The target is a DUF3168 domain-containing protein.

Target sequence: MNEDNIYALLSPLAEGRVYPYVAPLGSDGKPSVSPPWIIFSIVDDVSADVLCGQAESRVSVQVDVYATTITESRSLRDLALASLKQLNPTEVVKIPGYEPDYRLYRATLDFKVTP

Starting binder: DRTEREFRRILRLLRKYFRRRAYRRLVERAEKYGAVAFRIGDRRFLLVRRGGKIYLESRRPGLSPVFPKEYSAERIERIIRKYLREEIERLRSN

Modelled complex:
Amino acid sequence: MNEDNIYALLSPLAEGRVYPYVAPLGSDGKPSVSPPWIIFSIVDDVSADVLCGQAESRVSVQVDVYATTITESRSLRDLALASLKQLNPTEVVKIPGYEPDYRLYRATLDFKVTP
Amino acid sequence: DRTEREFRRILRLLRKYFRRRAYRRLVERAEKYGAVAFRIGDRRFLLVRRGGKIYLESRRPGLSPVFPKEYSAERIERIIRKYLREEIERLRSN
């Protein structure tokens, strides 16, 4: 599982405005794309078990949906989760958010990937 | 270039906390995307290299990279070392 796999699954959403890690930025340092857009990240865990040499590092996938309404952000997050079903997500967490400087709602999805 | 070298130096702080294969993938992501995401304890980090600058976001789950803060490489190294040290100490305590 890598970024290309996740992109392929999410790319039909948000009119293709799907980006790994960082949204496209303009010269002013602000996003150069219109909402809604989706950011996804593969997050590597520096864990107690890795520090002690007892287990492999755990990996999670984080998806952040940005939209101008709370309903759109949460609806698109649910579609993203459905689109990622084949990764066998576990420990699924949904986190709400708001970005006041941009007046955007953020709906975050976080899950662990099962081998 | 200097920013790329500084970015790699920061990534090397994480080297001993990942198995060889996992660290190699982390470095490959850094090269391909100019960004890496990782977690130390309950704190998430996004490290970004863009436009000759290095950015770090180090707060809550779900924080977007749209708003990372620019830091000097030396300050980022101190921040990461601090959280690694705190996590190791936490594990020794309980």
């Amino acid at each position: 599982m890598n970024e290309d796999n996740i992109y392929a699954l999410l790319s039909p959403l948000a009119e293709g405005r799907v980006y790994p890690y960082v949204a496209p930025l303009g010269s002013d340092g602000k996003p150069s794309v219109s909402p809604p857009w989706i950011i996804f990240s593969i997050v590597d865990d520096v864990s107690a078990d890795v520090l002690c040499g007892q287990a492999e590092s755990r990996v999670s996938v984080q998806v952040d949906v940005y939209a101008t309404t709370i309903t759109e952000s949460r609806s698109l997050r649910d579609l993203a989760l459905a689109s990622l079903k084949q990764l066998n997500p576990t420990e699924v967490v949904k986190i709400p958010g708001y970005e006041p400087d941009y007046r955007l709602y953020r709906a975050t999805l976080d899950f662990k990937v099962t081998p | 270039d200097r920013t790329e070298r500084e970015f790699r130096r920061i990534l090397r702080l994480l080297r001993k906390y990942f198995r060889r294969r996992a660290y190699r993938r982390l470095v490959e992501r850094a090269e391909k995307y100019g960004a890496v995401a990782f977690r130390i304890g309950d704190r998430r980090f996004l490290l970004v290299r863009r436009g000759g600058k290095i950015y770090l976001e180090s707060r809550r789950p779900g924080l977007s990279p749209v708003f990372p803060k620019e830091y000097s490489a030396e300050r980022i190294e101190r921040i990461i070392r601090k959280y690694l040290r705190e996590e190791i100490e936490r594990l020794r305590s309980n």

Every structure and outcome here is a computed view of the interface, not a laboratory measurement.

Q: Is the binder predicted to bind better with its Phe18 to Met, Lys32 to Arg and Gly51 to Arg?

A: Yes, better. Loop residue Arg51 adds hydrogen bonds to the backbone of target Leu25 and Gly26, while Met18 and Arg32 keep their predecessors' contacts. The new bonds may help, though no mutation is tested alone. This mutant becomes the parent, the base for further mutations until bettered.

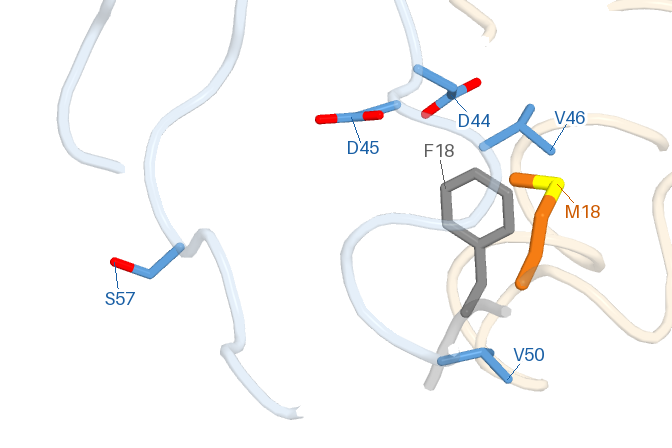
Phe18 to Met near target Asp44 and Val46, with the old side chain gray, the new orange and target residues blue. Dashes in these pictures mark polar contacts in a single prediction; the text follows the consensus of the predictions, so the two can differ.

Q: Could Met18 to Trp, Tyr33 to Pro and Tyr55 to Ile boost binding?

A: No, predicted binding drops sharply. Position 33 loses target Glu3 and Pro20, position 55 loses target Leu25 and Gly29, and the binder shifts. Proline probably distorts the binder's second helix.

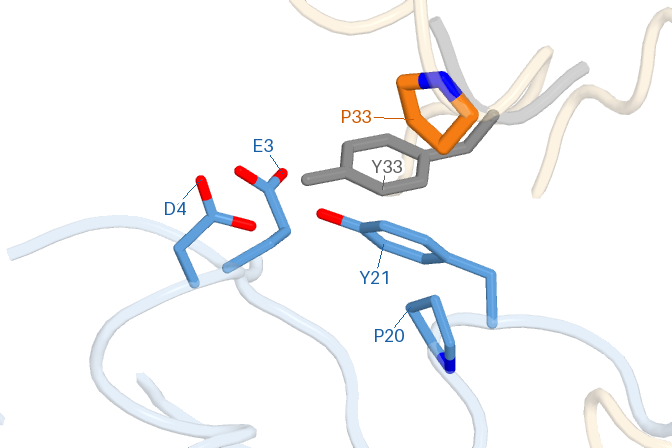
Tyr33 to Pro near target Glu3, Pro20 and Tyr21.

Q: Does binding rise after Arg19 to Tyr, Glu87 to Asp and Leu91 to Ile?

A: No, predicted binding stays flat. Tyr19 spreads from target Ala55 onto Val50, Glu56 and Ser57, while Asp87 and Ile91 reach target Ala48. The new contacts bring no evident benefit.

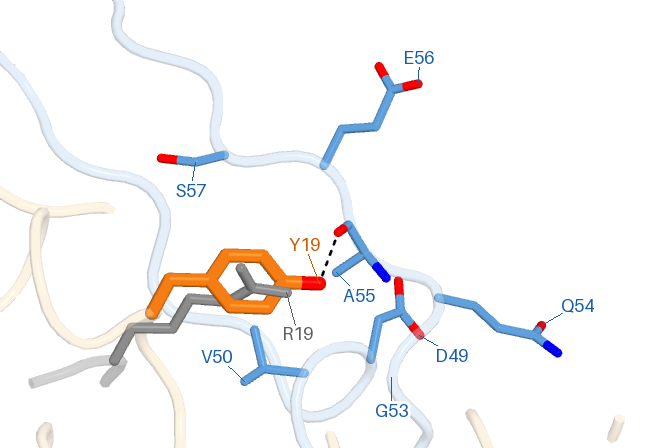
Arg19 to Tyr near target Val50, Ala55 and Glu56.

Q: Would Arg19 to Met, Ala35 to Arg and Ala37 to His be an upgrade?

A: No, a large predicted downgrade. In the parent, both alanines lie on the first strand against target Tyr21. Larger residues may not fit, but the mutant cannot be placed reliably enough to tell.

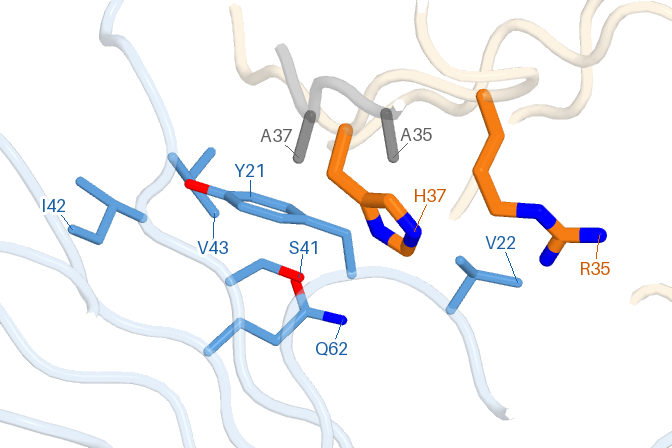
Ala37 to His and Ala35 to Arg near target Tyr21 and Val43.

Q: What do Ala35 to Ile, Ala37 to Glu and Arg59 to Ala do to affinity?

A: They lower predicted affinity greatly. Ile35 and Glu37 still meet target Tyr21, and Glu37 hydrogen-bonds to target Ser41, but binder Leu26 and Phe38 leave target Asp44. Crowding or a buried charge may be responsible.

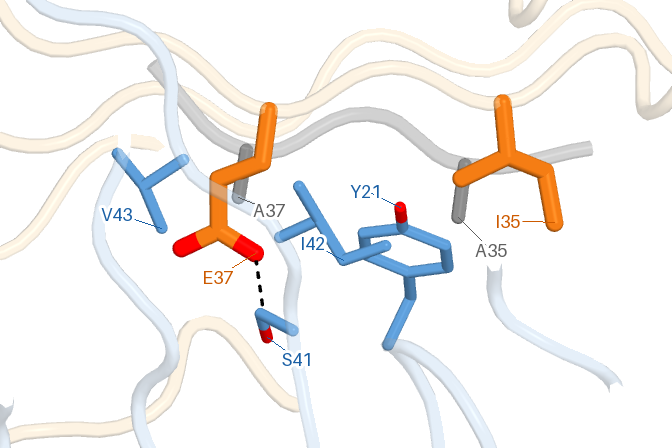
Ala37 to Glu and Ala35 to Ile near target Tyr21 and Ser41.

Q: Is binding better with Lys16 to Pro, Arg19 to Ser and Arg59 to Trp?

A: No, the prediction is about the same. Trp59 removes a positive charge near target Arg106 and hydrogen-bonds to target Gln62, while Ser19 gives up target Ala55. These effects may cancel.

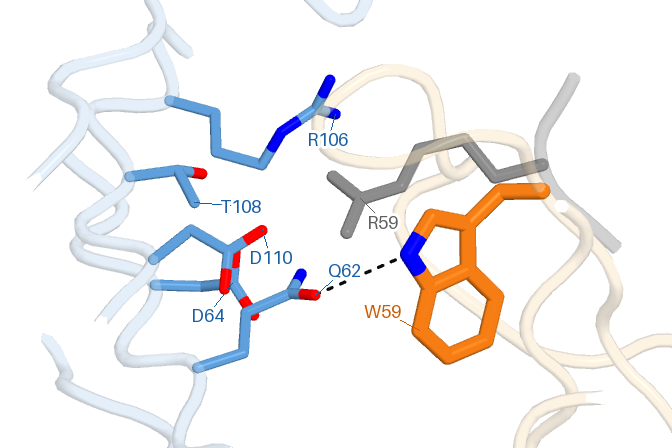
Arg59 to Trp near target Gln62 and Arg106.

Q: Could Tyr33 to Val, Arg44 to Ser and Phe67 to Leu strengthen binding?

A: No, they are expected to weaken it. Val33 keeps only target Tyr21, Ser44 loses the salt bridge to target Asp110, and Leu67 trades target Pro31 and Tyr102 for Leu25. The smaller side chains may lack reach.

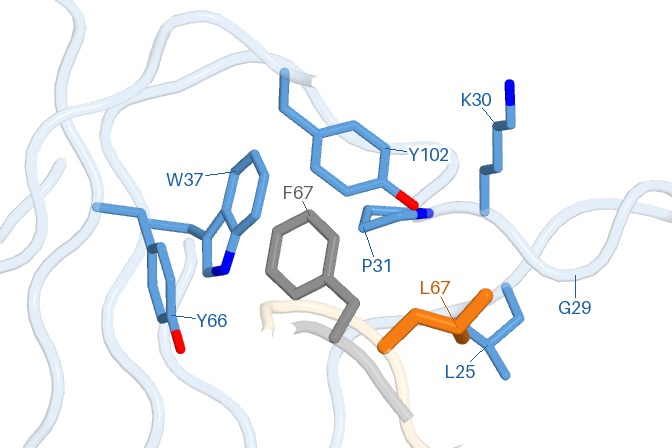
Phe67 to Leu near target Leu25, Pro31 and Tyr102.

Q: Determine whether binding rises after Leu46 to Pro, Arg50 to Tyr and Pro65 to Phe.

A: No, predicted binding falls steeply. Tyr50 hydrogen-bonds to target Leu25 and Phe65 finds target Ser41, but position 46 loses target Tyr21. Proline, lacking a backbone NH, plausibly disrupts the binder's second strand.

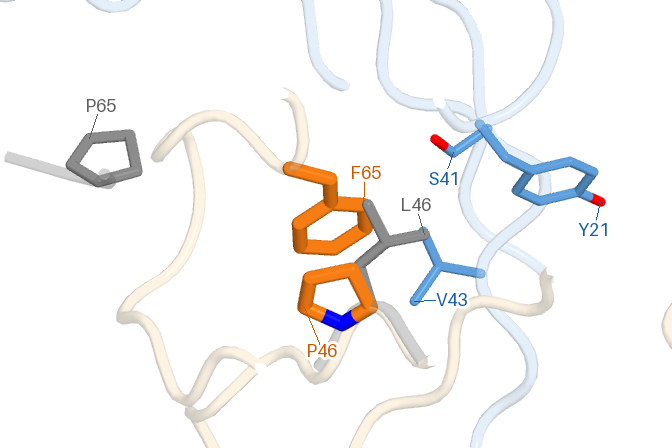
Pro65 to Phe and Leu46 to Pro near target Tyr21 and Ser41, with the parent overlaid on the new pose.

Q: Suppose Arg29 goes to Ile, Ala35 to Asp and Phe67 to Leu. Is that an upgrade?

A: No, a large computed downgrade. Ile29 cannot keep arginine's salt bridges to target Glu3 and Asp44, Asp35 sets a charge against target Tyr21, and Leu67 leaves target Pro31 and Tyr102. Each could contribute.

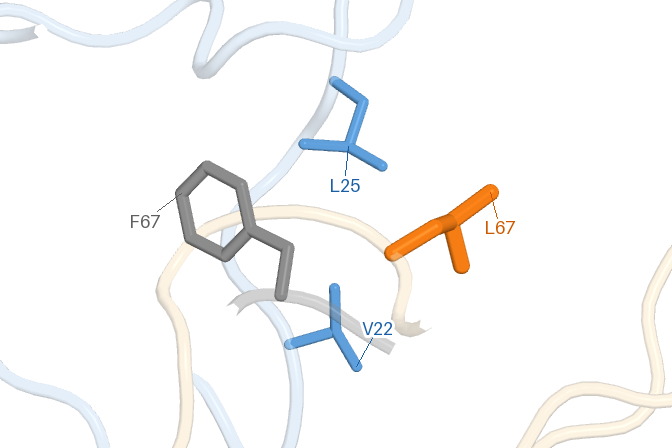
Phe67 to Leu near target Val22 and Leu25, with the parent overlaid on the new pose.

Q: How do Arg29 to Pro, Arg32 to Pro and Arg39 to Glu affect affinity?

A: They lower modelled affinity greatly. Salt bridges to target Glu3, Asp4, Asp44 and Asp45 vanish, and the binder shifts. The prolines probably break the second helix, while Glu39 likely repels target Asp45.

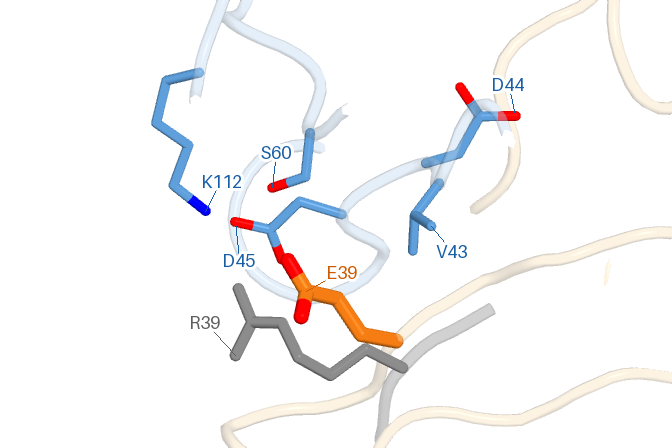
Arg39 to Glu near target Asp45 and Lys112.

Q: Does the binder do better with Arg44 to Asp, Ser64 to Gln and Phe67 to Trp?

A: No, it is predicted to bind worse. Trp67 adds packing against target Trp37 and Leu104, but Asp44 loses arginine's bonds to target Gln62 and Asp110. The charge reversal may outweigh that packing.

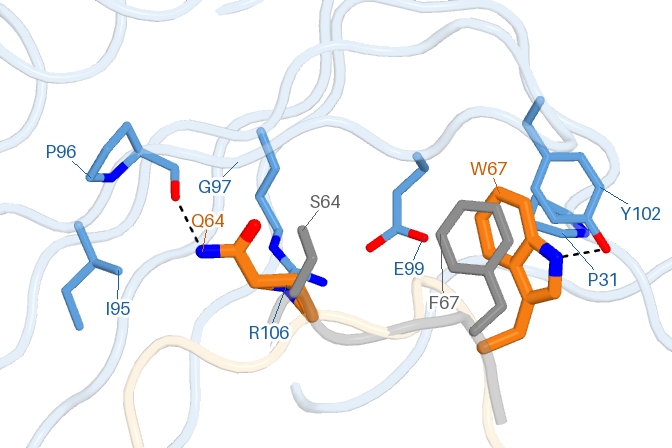
Phe67 to Trp and Ser64 to Gln near target Pro31, Glu99 and Tyr102.

Q: Could Met18 to Phe, Arg32 to Asn and Ala37 to Trp boost binding?

A: No, predicted binding is far weaker. Asn32 loses the salt bridge to target Asp4. Trp37 reaches target Ser41 but loses the backbone hydrogen bond to target Asp44, suggesting that its bulk pries the paired strands apart.

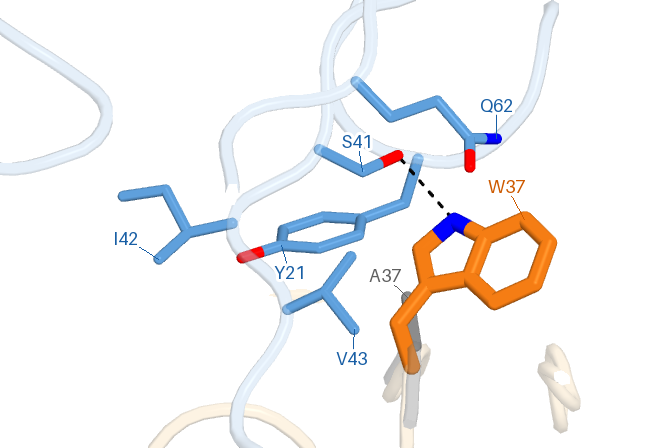
Ala37 to Trp near target Tyr21, Ser41 and Val43.

Q: Does binding rise after Arg51 to Gly, Arg59 to Ile and Val66 to Ala?

A: No, computed binding falls. Gly51 gives up the hydrogen bonds to target Leu25 and Gly26, while positions 59 and 66 have little favorable contact to lose. This again suggests that those bonds help.

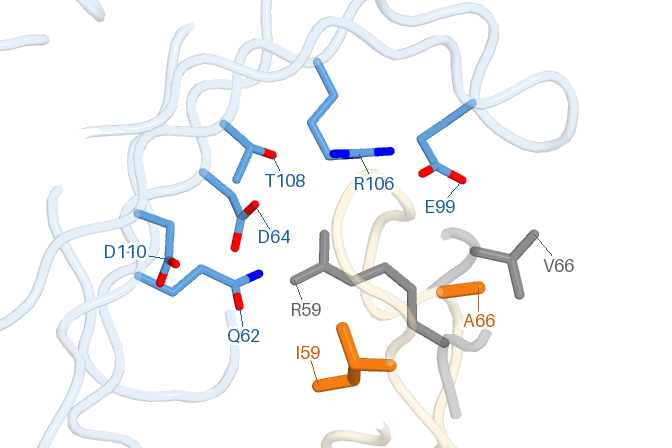
Val66 to Ala and Arg59 to Ile near target Gln62, Glu99 and Arg106.

Q: Would Arg44 to Gln, Arg50 to Asp and Arg51 to Gln be an upgrade?

A: No, the prediction is more of a wash. Gln44 loses the salt bridge to target Asp110 but still hydrogen-bonds to target Gln62. Asp50 and Gln51 keep hold of target Leu25. Neutral hydrogen bonding apparently suffices at 44 and 51.

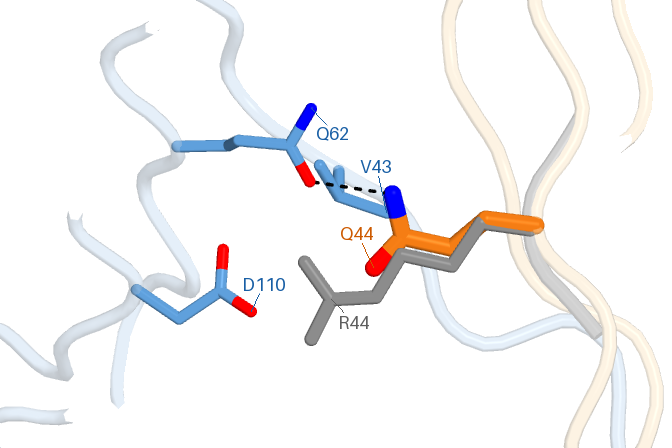
Arg44 to Gln near target Val43, Gln62 and Asp110.

Q: What do Tyr17 to His, Leu26 to Trp and Phe67 to Ala do to affinity?

A: Nothing meaningful; predicted affinity holds steady. Trp26 still rests on target Asp44, His17 loses a backbone bond to target Ser47, and Ala67 only grazes target Pro31 and Tyr102. The ring at 67 seems dispensable.

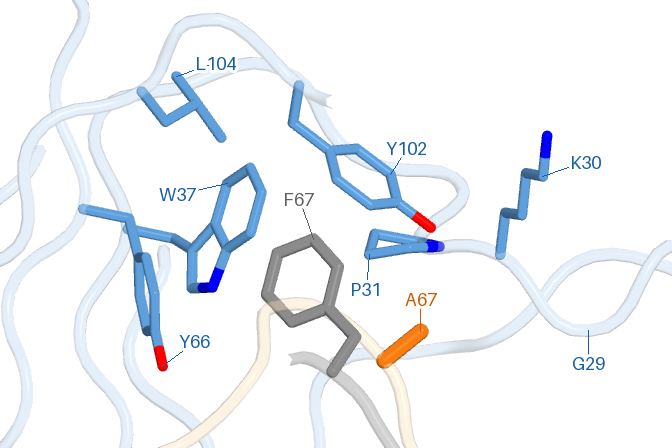
Phe67 to Ala near target Pro31 and Tyr102.

Q: Is binding better with Ala35 to Val, Val48 to Glu and Tyr55 to Phe?

A: No, it is predicted to be worse. Val35 stays on target Tyr21, but charged Glu48 nearly loses hydrophobic target Val22. Phe55, lacking tyrosine's hydroxyl, leaves target Leu25 and Gly29. Lost packing is a plausible cause.

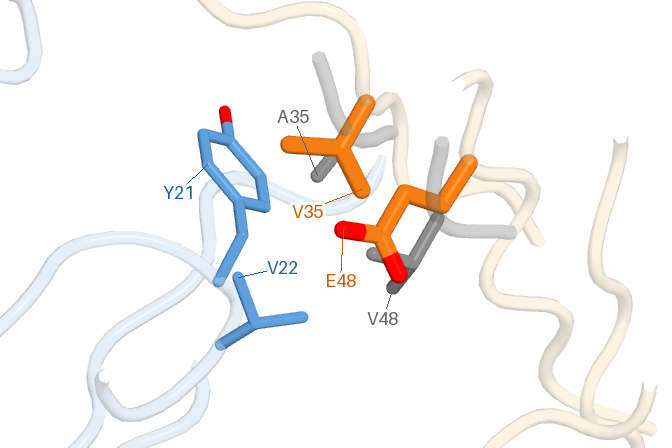
Ala35 to Val and Val48 to Glu near target Tyr21 and Val22.

Q: Could Ala37 to Val, Arg39 to Trp and Phe67 to Thr strengthen binding?

A: No, they are expected to weaken it greatly. Strand pairing survives, but Trp39 loses the salt bridge to target Asp45, and Thr67 loses target Tyr102. Val37 now touches target Ser41 and may crowd the site.

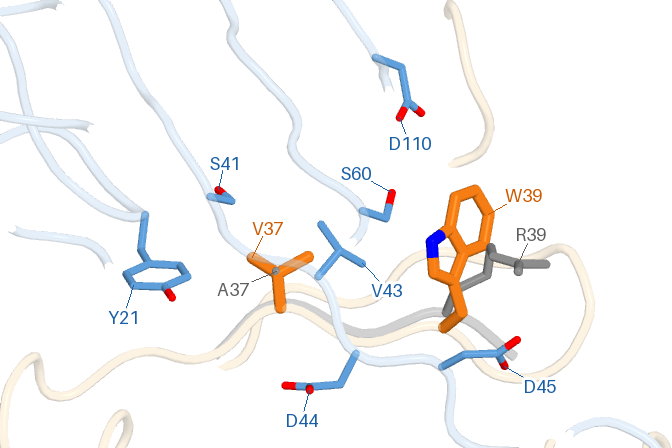
Arg39 to Trp and Ala37 to Val near target Ser41, Val43 and Asp45.

Q: Determine whether binding rises after Val66 to Ser, Phe67 to Met and Glu87 to Phe.

A: Yes, predicted binding rises. Met67 keeps target Pro31 and Tyr102, adds target Trp37, Tyr66 and Glu99, and hydrogen-bonds to that glutamate through its own backbone. Phe87 settles on target Ser47, while Ser66 remains peripheral. Binder Arg59 now pairs with target Asp110. Flexible methionine may suit the aromatic patch, though credit cannot be assigned. All three mutations are kept.

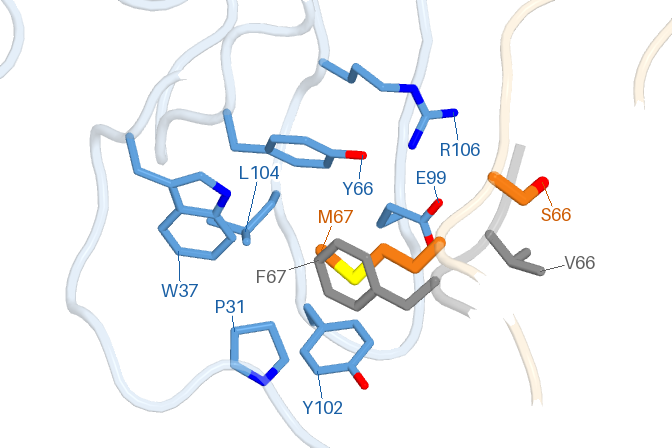
Phe67 to Met and Val66 to Ser near target Trp37, Tyr66, Glu99 and Tyr102.

The best design carries Met18, Arg32, Arg51, Ser66, Met67 and Phe87. Its interface is modelled with confidence, and it is predicted to bind far better than the start.

Final binder: DRTEREFRRILRLLRKYMRRRAYRRLVERAERYGAVAFRIGDRRFLLVRRRGKIYLESRRPGLSPSMPKEYSAERIERIIRKYLREFIERLRSN

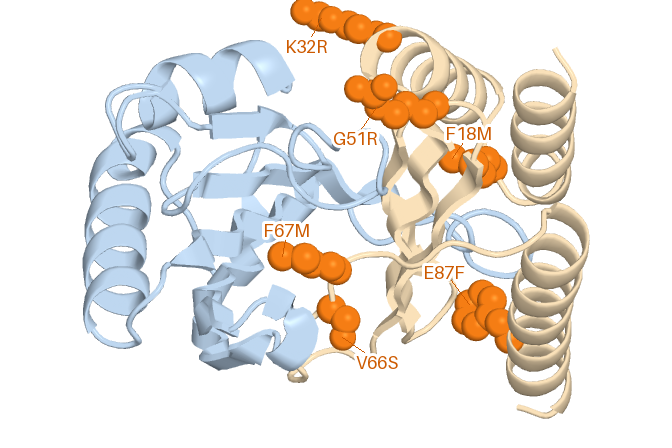
The final complex, with the target pale blue, the binder pale orange and side chains that differ from the start as orange spheres.

Because mutations come in groups, the lessons for single positions are inferences. The predictions favor a binder strand paired with the backbone of target Asp44 and Val46, with small alanines at 35 and 37 against target Tyr21. Binder Tyr33, Leu46 and Val48 cover target Tyr21 and Val22, while positive side chains at 29, 32 and 39 meet target Glu3, Asp4, Asp44 and Asp45.

Around this core, they favor arginine or glutamine at binder positions 44 and 51, tyrosine at 55 against target Leu25, and possibly methionine at 67 among the target's aromatics. They disfavor bulk or charge at 35 and 37, acids at 39, 44 and 48, and proline in the binder's second helix or second strand.